The YcfA-like protein from Methanothermobacter presents a binder with a mixed chemical problem. Its site joins a loop near the start of the chain to neighbouring helices, and it sets prolines, leucines and an isoleucine among charged side chains of both signs. A binder has to suit both kinds of surface at once.

The target sequence is: MTGRIPPLSGVEVCKALQRDGFKNAGGKGSHRKLKKVDNEVRVVIVPLHDEIAPKTLNSILKQAKITRERFLELLK

The starting binder, a nanobody of 123 residues, is: QLQLVETGGGLVKPGGSLRLSCVVSGFTIRDSIMAWVRQAPGKELEWVSSIIPKHGNTYYEDSVKGRFTISTDNAKNTLYLQMSSLKPEDTAVYYCARVDDIDEDNELKYGHWGQGTQVTVSS

Computed backbone of the complex, before any changes:
Amino acid sequence: MTGRIPPLSGVEVCKALQRDGFKNAGGKGSHRKLKKVDNEVRVVIVPLHDEIAPKTLNSILKQAKITRERFLELLK
Amino acid sequence: QLQLVETGGGLVKPGGSLRLSCVVSGFTIRDSIMAWVRQAPGKELEWVSSIIPKHGNTYYEDSVKGRFTISTDNAKNTLYLQMSSLKPEDTAVYYCARVDDIDEDNELKYGHWGQGTQVTVSS
Repeated sequence: MTGRIPPLSGVEVCKALQRDGFKNAGGKGSHRKLKKVDNEVRVVIVPLHDEIAPKTLNSILKQAKITRERFLELLK
Repeated sequence: QLQLVETGGGLVKPGGSLRLSCVVSGFTIRDSIMAWVRQAPGKELEWVSSIIPKHGNTYYEDSVKGRFTISTDNAKNTLYLQMSSLKPEDTAVYYCARVDDIDEDNELKYGHWGQGTQVTVSS
């Protein structure tokens, strides 16, 4: 059984990434840049839409190198 | 041995109100993503509302916005759905569900839910 929950805004995605250690690194009004530096440098651009499309989320998670399972944990 | 038990359904006239409850055991609602889903006669399951209690985020399907309110009492490990301005189209079995996974299409998947509670809205 599947269904749409929750509709994730760009702000909520940014908050989840910040819980994974990403920090605000700038961006323009329609998007935010987040950066994490550990054994590598990861930069993620998040559109600040009210609802992030599934393909956009997939790209964000790929850039962040976060599994869907980890992202679910960060949302909680 | 996860358990979710829905109660509070019943027969109500159009325009009426009901509050559904879901008492859970075996996991902590505060640490979960929880949802209400429903199934009307002859229809597929339909997502109604979701909550992420730790962060206070709530979400609603368009047809219930402004009429339904999802909430939790974390101390009682209980999820609620306050339903107001009920319509005959809201007639369904309502299920309390926990999100257990996110699939390749980035859709949330329910791994656990209860037996459901019947809501009937009729004159």

Residues are numbered sequentially along each chain, not by an antibody scheme. Every structure and every effect on binding described here is computed, not measured.

In the starting model, the binder's first two binding loops, CDR1 and CDR2, meet the target's Lys76, and CDR2 also reaches Pro6, Pro7, Glu12, Arg19 and Leu75. The third loop, CDR3, spans the target's opening residues and the helical surface around Pro54, Leu57 and Arg68, while framework side chains gather around target Met1. Each round makes one change to the running best, which at first is the starting design.

Does Tyr110→Trp make the binder bind the target better? No, predicted binding stays about the same. In CDR3, Tyr110 rests against target Met1 and Thr2 and shares a backbone hydrogen bond with Met1. The larger tryptophan also reaches target Gly3 and Ile5, but that hydrogen bond disappears, and binder Tyr59 and Leu108 leave target Pro6. The gains and losses may cancel, and the change is not kept.

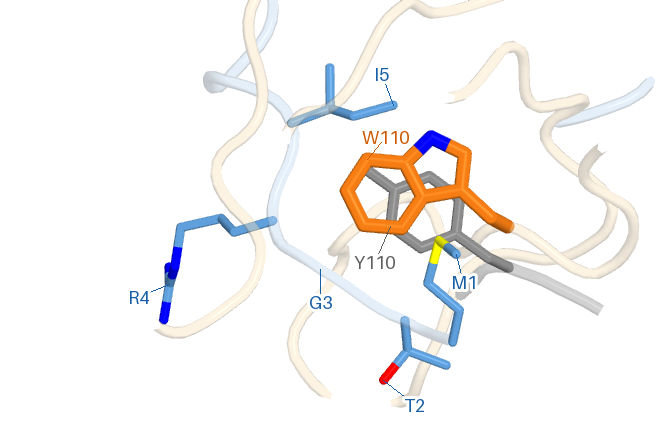
Tyr110→Trp is shown with the old side chain in gray, the new one in orange and target residues Met1 through Ile5 in blue. These views use one predicted model apiece and draw its polar contacts as dashes; only those that persist from model to model count as bonds in the text.

Is the Ile102→Asp version a better binder than the running best? No, it is predicted to be a far poorer one. Ile102, in CDR3, lies against target Arg68, whereas the aspartate variant cannot be placed reliably on the target. An acid beside an arginine may look attractive, but arginine also has a hydrocarbon stem, and a nonpolar partner probably suits this spot better.

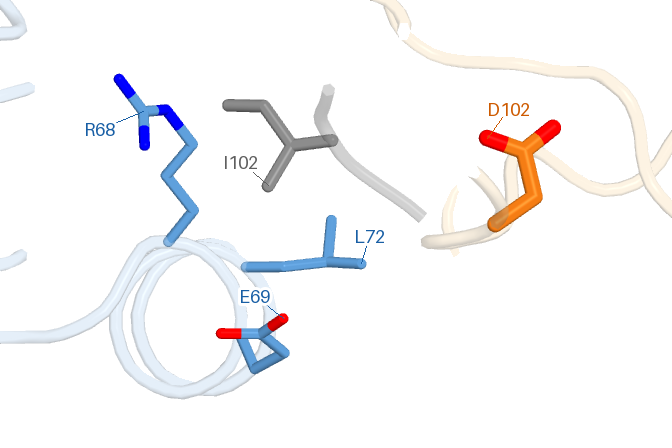
Ile102→Asp is laid onto the earlier design's pose, beside target Arg68, Glu69 and Leu72.

What is the verdict on Asp103→Gly: tighter, looser or the same binding? About the same, by prediction. This CDR3 residue forms a hydrogen bond to target Arg68 through its backbone, and glycine preserves it. A bond that needs no side chain may explain why so drastic a trim is tolerated. The running best keeps aspartate.

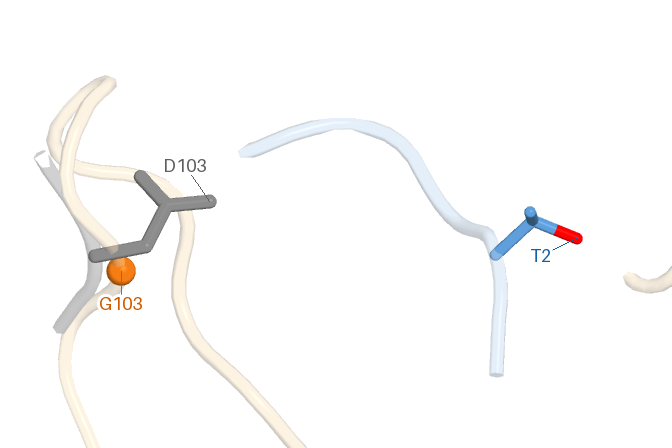
Asp103→Gly is shown with target Thr2.

Would you expect Ala35→Glu to loosen the binder's hold? Yes, the modelled hold loosens greatly. Ala35, in CDR1, has no consistent contact with the target, yet with glutamate there the model finds no dependable arrangement of the complex. A long, charged side chain may simply not fit where a methyl group does.

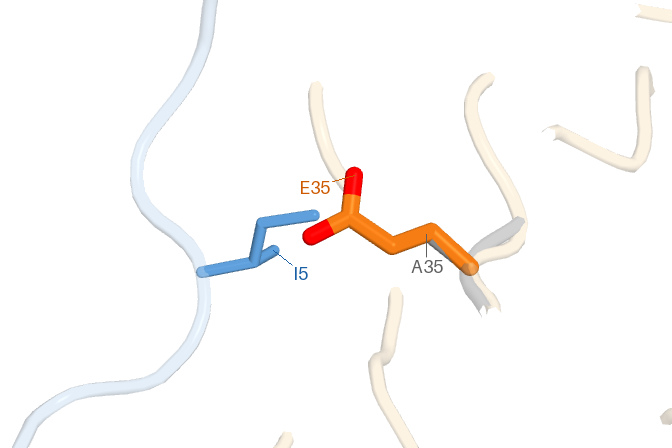
Ala35→Glu is laid onto the earlier design's pose, near target Ile5.

If the Leu108→Asp variant were made, would it lose grip on the target? Yes, its grip is predicted to weaken sharply. Leu108, in CDR3, nestles against target Ile5 and Pro6, and the variant has no trustworthy bound position. Aspartate is costly to strip of water, and those two nonpolar residues probably offer nothing to repay the cost.

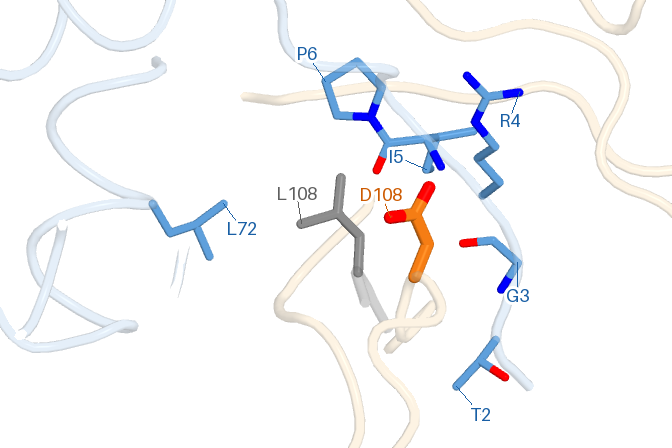
Leu108→Asp is laid onto the earlier design's pose, with target Thr2 through Pro6 and Leu72.

Would dropping Ser50→Val from the panel mean missing a better binder? No, it is expected to bind about the same. Ser50, in CDR2, makes no lasting target contact, while valine touches target Pro6. Binder Glu107 also gains contact with target Arg4, but binder Asn106 stops packing against target Pro54, and binder Tyr110 loses its hydrogen bond to target Met1. The trade appears even, and serine stays.

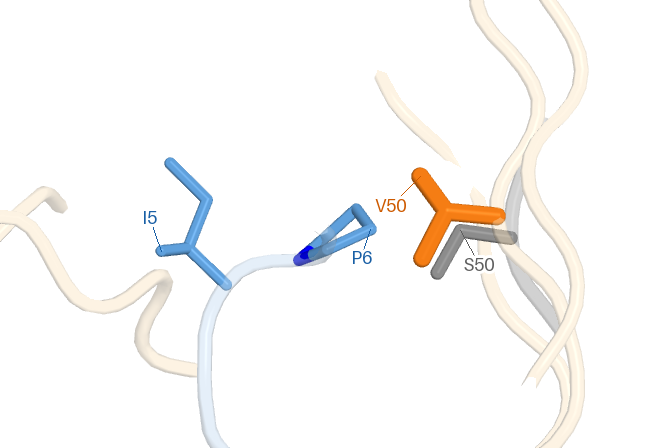
Ser50→Val is shown beside target Ile5 and Pro6.

Does Ser50→Asp improve binding? No, predicted binding is far worse, and the model cannot settle on how the variant sits. Serine and valine are both acceptable at this binder position, so the likely trouble is a charge placed close to the target's nonpolar Ile5 and Pro6.

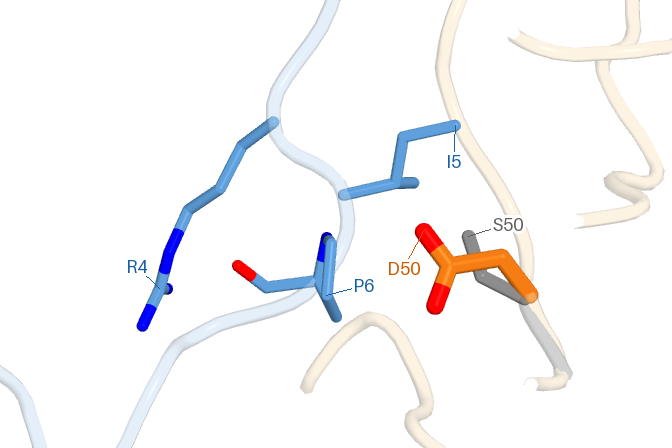
Ser50→Asp is laid onto the earlier design's pose, near target Arg4, Ile5 and Pro6.

Is the Ile102→Gln version a better binder than the running best? No, it is computed to be much poorer. Isoleucine's packing against target Arg68 gives way to a complex too uncertain to interpret. Glutamine is neutral, so negative charge cannot be the whole problem at this position. Both polar replacements point to a need for hydrophobic surface.

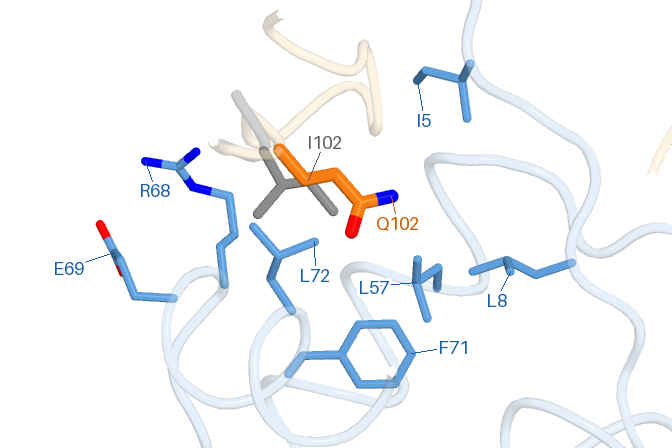
Ile102→Gln is shown among target residues including Ile5, Arg68, Phe71 and Leu72.

Does Asp103→Asn give tighter, looser or the same binding? Tighter, by prediction, and this variant becomes the running best. The backbone hydrogen bond to target Arg68 remains, and binder Asp101 no longer sits close to the like charge of target Glu69. Relief of repulsion around this acidic loop may help. Glycine also removes the charge and brings no gain, however, so asparagine may additionally support a useful loop shape.

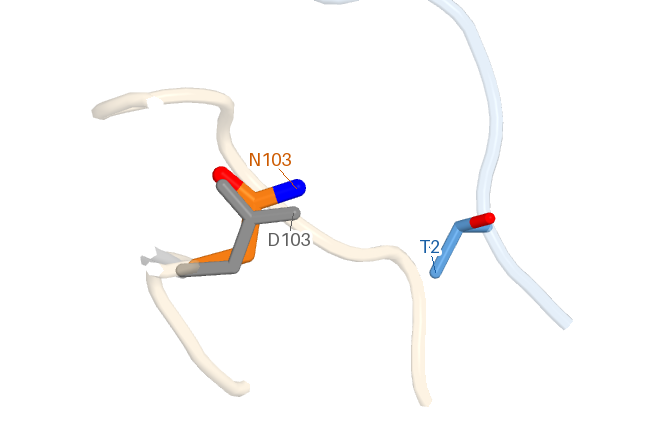
Asp103→Asn is shown with target Thr2.

Would you expect Leu108→Asn to loosen the binder's hold? Yes, the computed hold loosens. In the running best, Leu108 leans on target Ile5, while the asparagine variant has no reliable placement. Asparagine is close to leucine in size and carries no charge, so this round and the aspartate round together suggest that the position needs to be nonpolar.

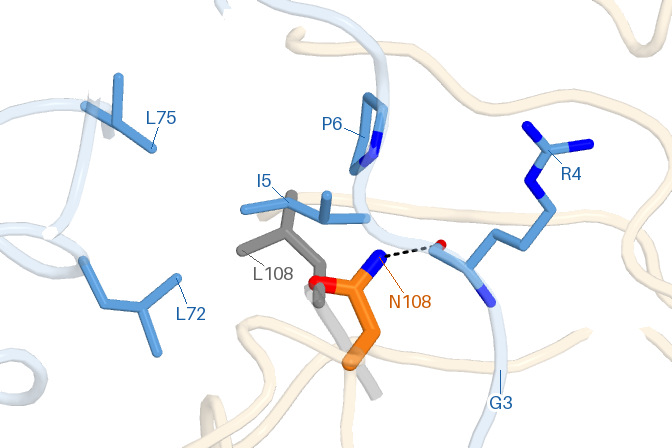
Leu108→Asn is shown with target residues including Ile5, Pro6, Leu72 and Leu75.

Would an Ile102→Phe variant lose grip on the target? Yes, its predicted grip is looser. Isoleucine touches target Arg68, and phenylalanine adds Ile5, Phe71 and Leu72, so the contacts alone do not explain the loss. The rigid ring may crowd the site or strain CDR3, which would mean that shape matters here along with hydrophobicity.

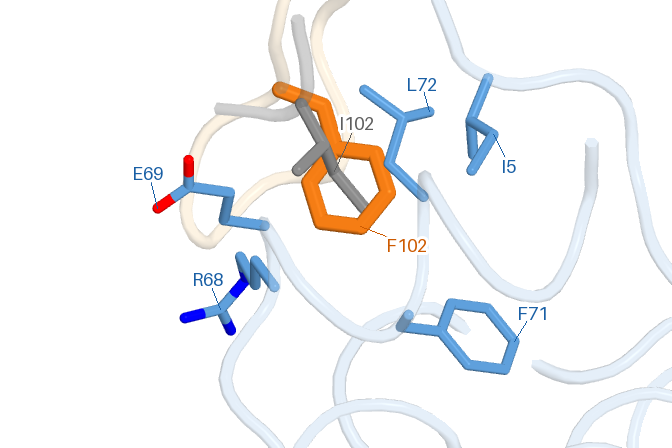
Ile102→Phe is shown among target Ile5, Arg68, Glu69, Phe71 and Leu72.

Would leaving out Asp100→Lys mean missing a better binder? No, modelled binding declines. Both side chains at this CDR3 position only graze target Leu72, so the interface offers no clear reason. Reversing the charge might disturb the loop itself. Making CDR3 less acidic is evidently no general recipe.

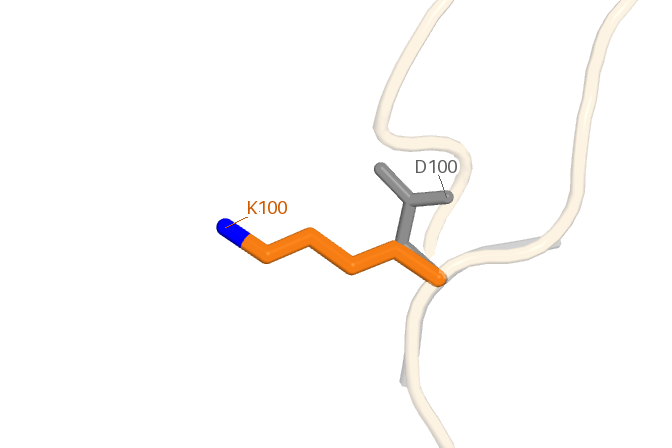
Asp100→Lys is shown with no target residue close enough to be drawn.

Does Asn106→Gly make the binder bind better? Yes, predicted binding goes up, and the change joins Asn103 in the running best. Asn106, in CDR3, touches target Leu57 and forms hydrogen bonds to target Arg68 and the backbone of Pro54. Glycine exchanges these for a bond from its own backbone to target Asn58.

The effects spread further. Binder Trp47 gains contact with target Pro7, binder Ile52 shifts from target Lys76 to Glu12, and binder Tyr59 meets target Ser9 while losing its hydrogen bond to Glu12. Binder Leu108 also leaves target Ile5. Glycine's backbone freedom may let the whole binder seat itself differently.

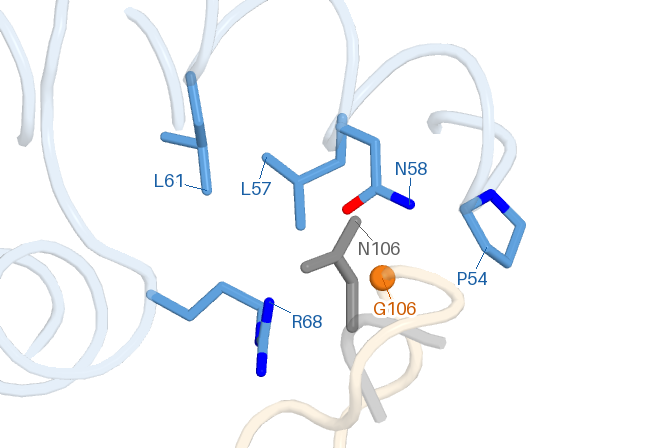
Asn106→Gly is shown with target Pro54, Leu57, Asn58, Leu61 and Arg68.

Is the Ile52→Leu version a better binder than the running best? No, it is predicted to be far poorer. Ile52, in CDR2, sits against target Glu12, whereas leucine meets target Leu75, and binder Glu104 picks up contact with target Arg68. Isoleucine and leucine differ only in where they branch, so a precise fit probably matters, although the contacts do not account for so large a loss.

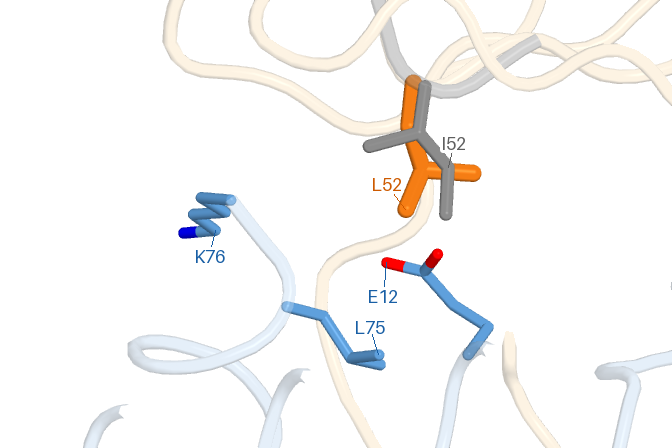
Ile52→Leu is shown with target Glu12, Leu75 and Lys76.

What is the verdict on Asn103→Glu: tighter, looser or the same? Much looser, in the model. The backbone bond to target Arg68 survives, but binder Asp105 loses its backbone bond to target Asn58, and binder Trp47 and Tyr59 lose packing against target Ile5 and Ser9, respectively. New contacts from binder Glu104 to target Arg68 and binder Leu108 to target Ile5 do not appear to compensate. A longer, negative side chain may unsettle this already acidic loop.

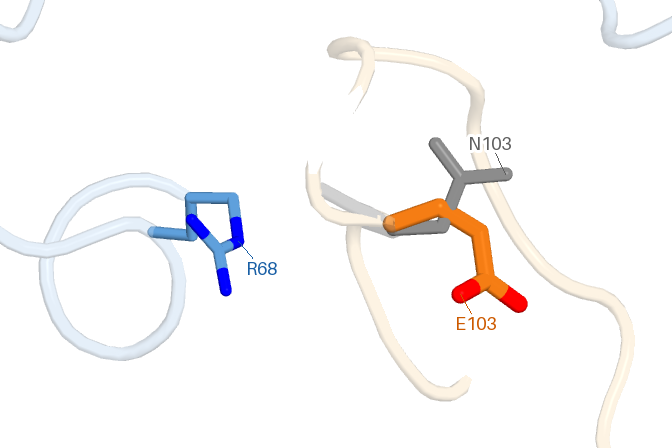
Asn103→Glu is shown beside target Arg68.

Would you expect Glu104→Thr to loosen the hold? No, the predicted hold is essentially unchanged. Either residue at this CDR3 position bonds to target Asn58 through its backbone, and threonine adds a contact with target Arg68 to no evident benefit. The main chain seems to do the work here, and the running best retains glutamate.

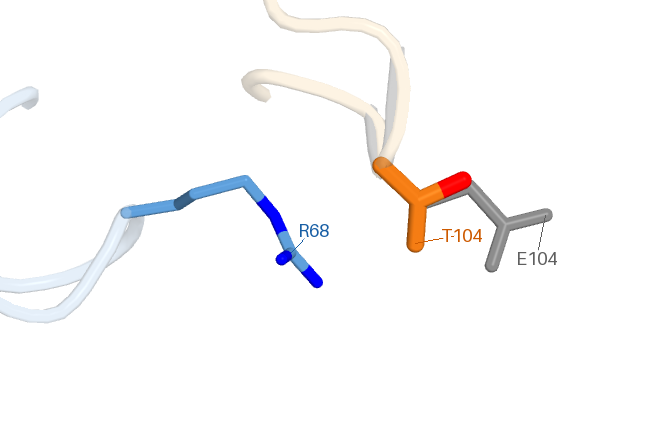
Glu104→Thr is shown beside target Arg68.

If the Asn57→Arg variant were made, would it lose grip? Yes, its grip is expected to loosen greatly. Asn57, in CDR2, touches target Glu12 and forms a hydrogen bond with it. Arginine makes a salt bridge to that glutamate but also brings its positive charge near target Lys15. The repulsion, perhaps with the added bulk, seems to outweigh the new ion pair.

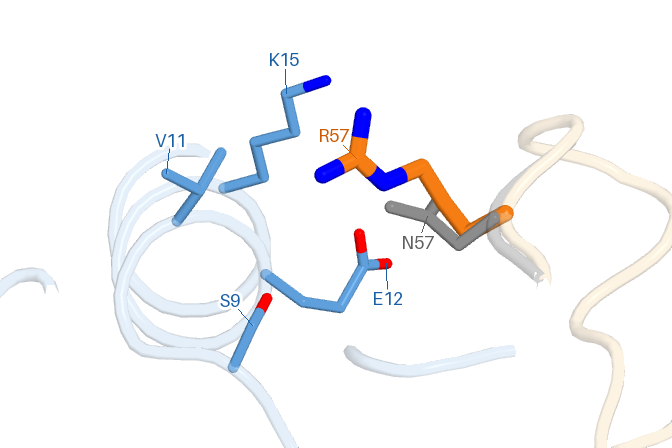
Asn57→Arg is shown with target Ser9, Val11, Glu12 and Lys15.

Would dropping Asn57→Ile from the panel mean missing a better binder? Yes, it is predicted to bind better, and it joins Asn103 and Gly106 in the running best. Isoleucine gives up the hydrogen bond to target Glu12 and only brushes that residue, so direct contacts do not explain the gain. A compact, branched side chain may steady CDR2 without bringing a charge near target Lys15.

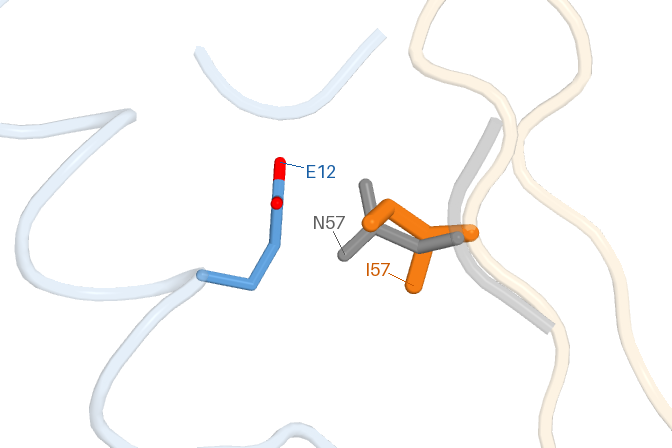
Asn57→Ile is shown beside target Glu12.

Does Tyr110→Trp improve binding when made on the present running best? No, computed binding is far worse. Tyr110 now lies against target Pro6, as does tryptophan, so the contacts leave the loss unexplained. The same change is neutral in the starting design, where this residue faces target Met1 and Thr2. The rearranged interface may leave less room for a larger ring.

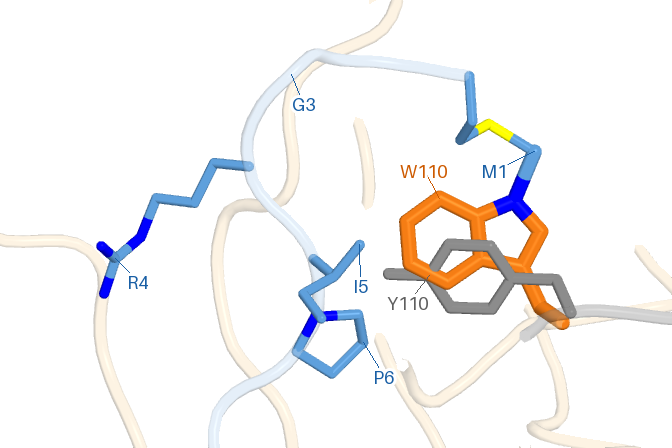
Tyr110→Trp is shown with target Met1, Gly3, Arg4, Ile5 and Pro6.

The best design of the series carries Asn57→Ile + Asp103→Asn + Asn106→Gly. It is predicted to bind far better than the starting design, and its interface is modelled with confidence.

Its sequence is: QLQLVETGGGLVKPGGSLRLSCVVSGFTIRDSIMAWVRQAPGKELEWVSSIIPKHGITYYEDSVKGRFTISTDNAKNTLYLQMSSLKPEDTAVYYCARVDDINEDGELKYGHWGQGTQVTVSS

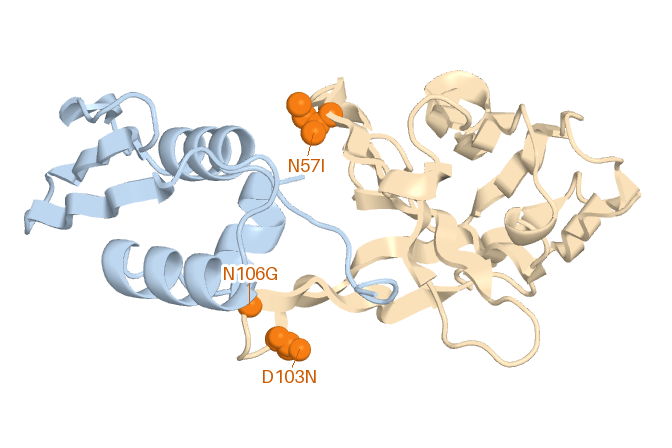
The whole final complex is shown with the target in pale blue, the binder in pale orange and the side chains that differ from the start as orange spheres.

Against this target, the predictions favor a binder that covers the loop from Ile5 to Ser9 with nonpolar and aromatic side chains. Binder Trp47, Tyr59, Leu108 and Tyr110 supply that cover, with Tyr59 also forming hydrogen bonds to target Ser9. Nearby, binder Ile33, Ile52, Lys54 and His55 surround target Lys76, and His55 bonds to target Arg19. Of these binder positions, only 52, 108 and 110 are varied, and the results support keeping isoleucine, leucine and tyrosine, respectively.

Along the target's helices, the predictions favor a medium-sized aliphatic side chain at binder position 102, against target Arg68 and Leu72, with backbone hydrogen bonds from binder residues 102 to 104 to target Arg68 and Asn58. They prefer neutral asparagine at binder position 103, glycine at 106 and isoleucine at 57, none of which makes a substantial side-chain contact with the target.

The binder changes to avoid, by prediction, are acids at 35 and 50, polar residues at 102 and 108, glutamate at 103, lysine at 100 and arginine at 57. Even hydrophobic swaps call for care: leucine at 52, phenylalanine at 102 and, in the final interface, tryptophan at 110 all lower predicted binding. An extra contact or salt bridge is no assurance of a gain unless the side chain also suits the shape and charge of its surroundings.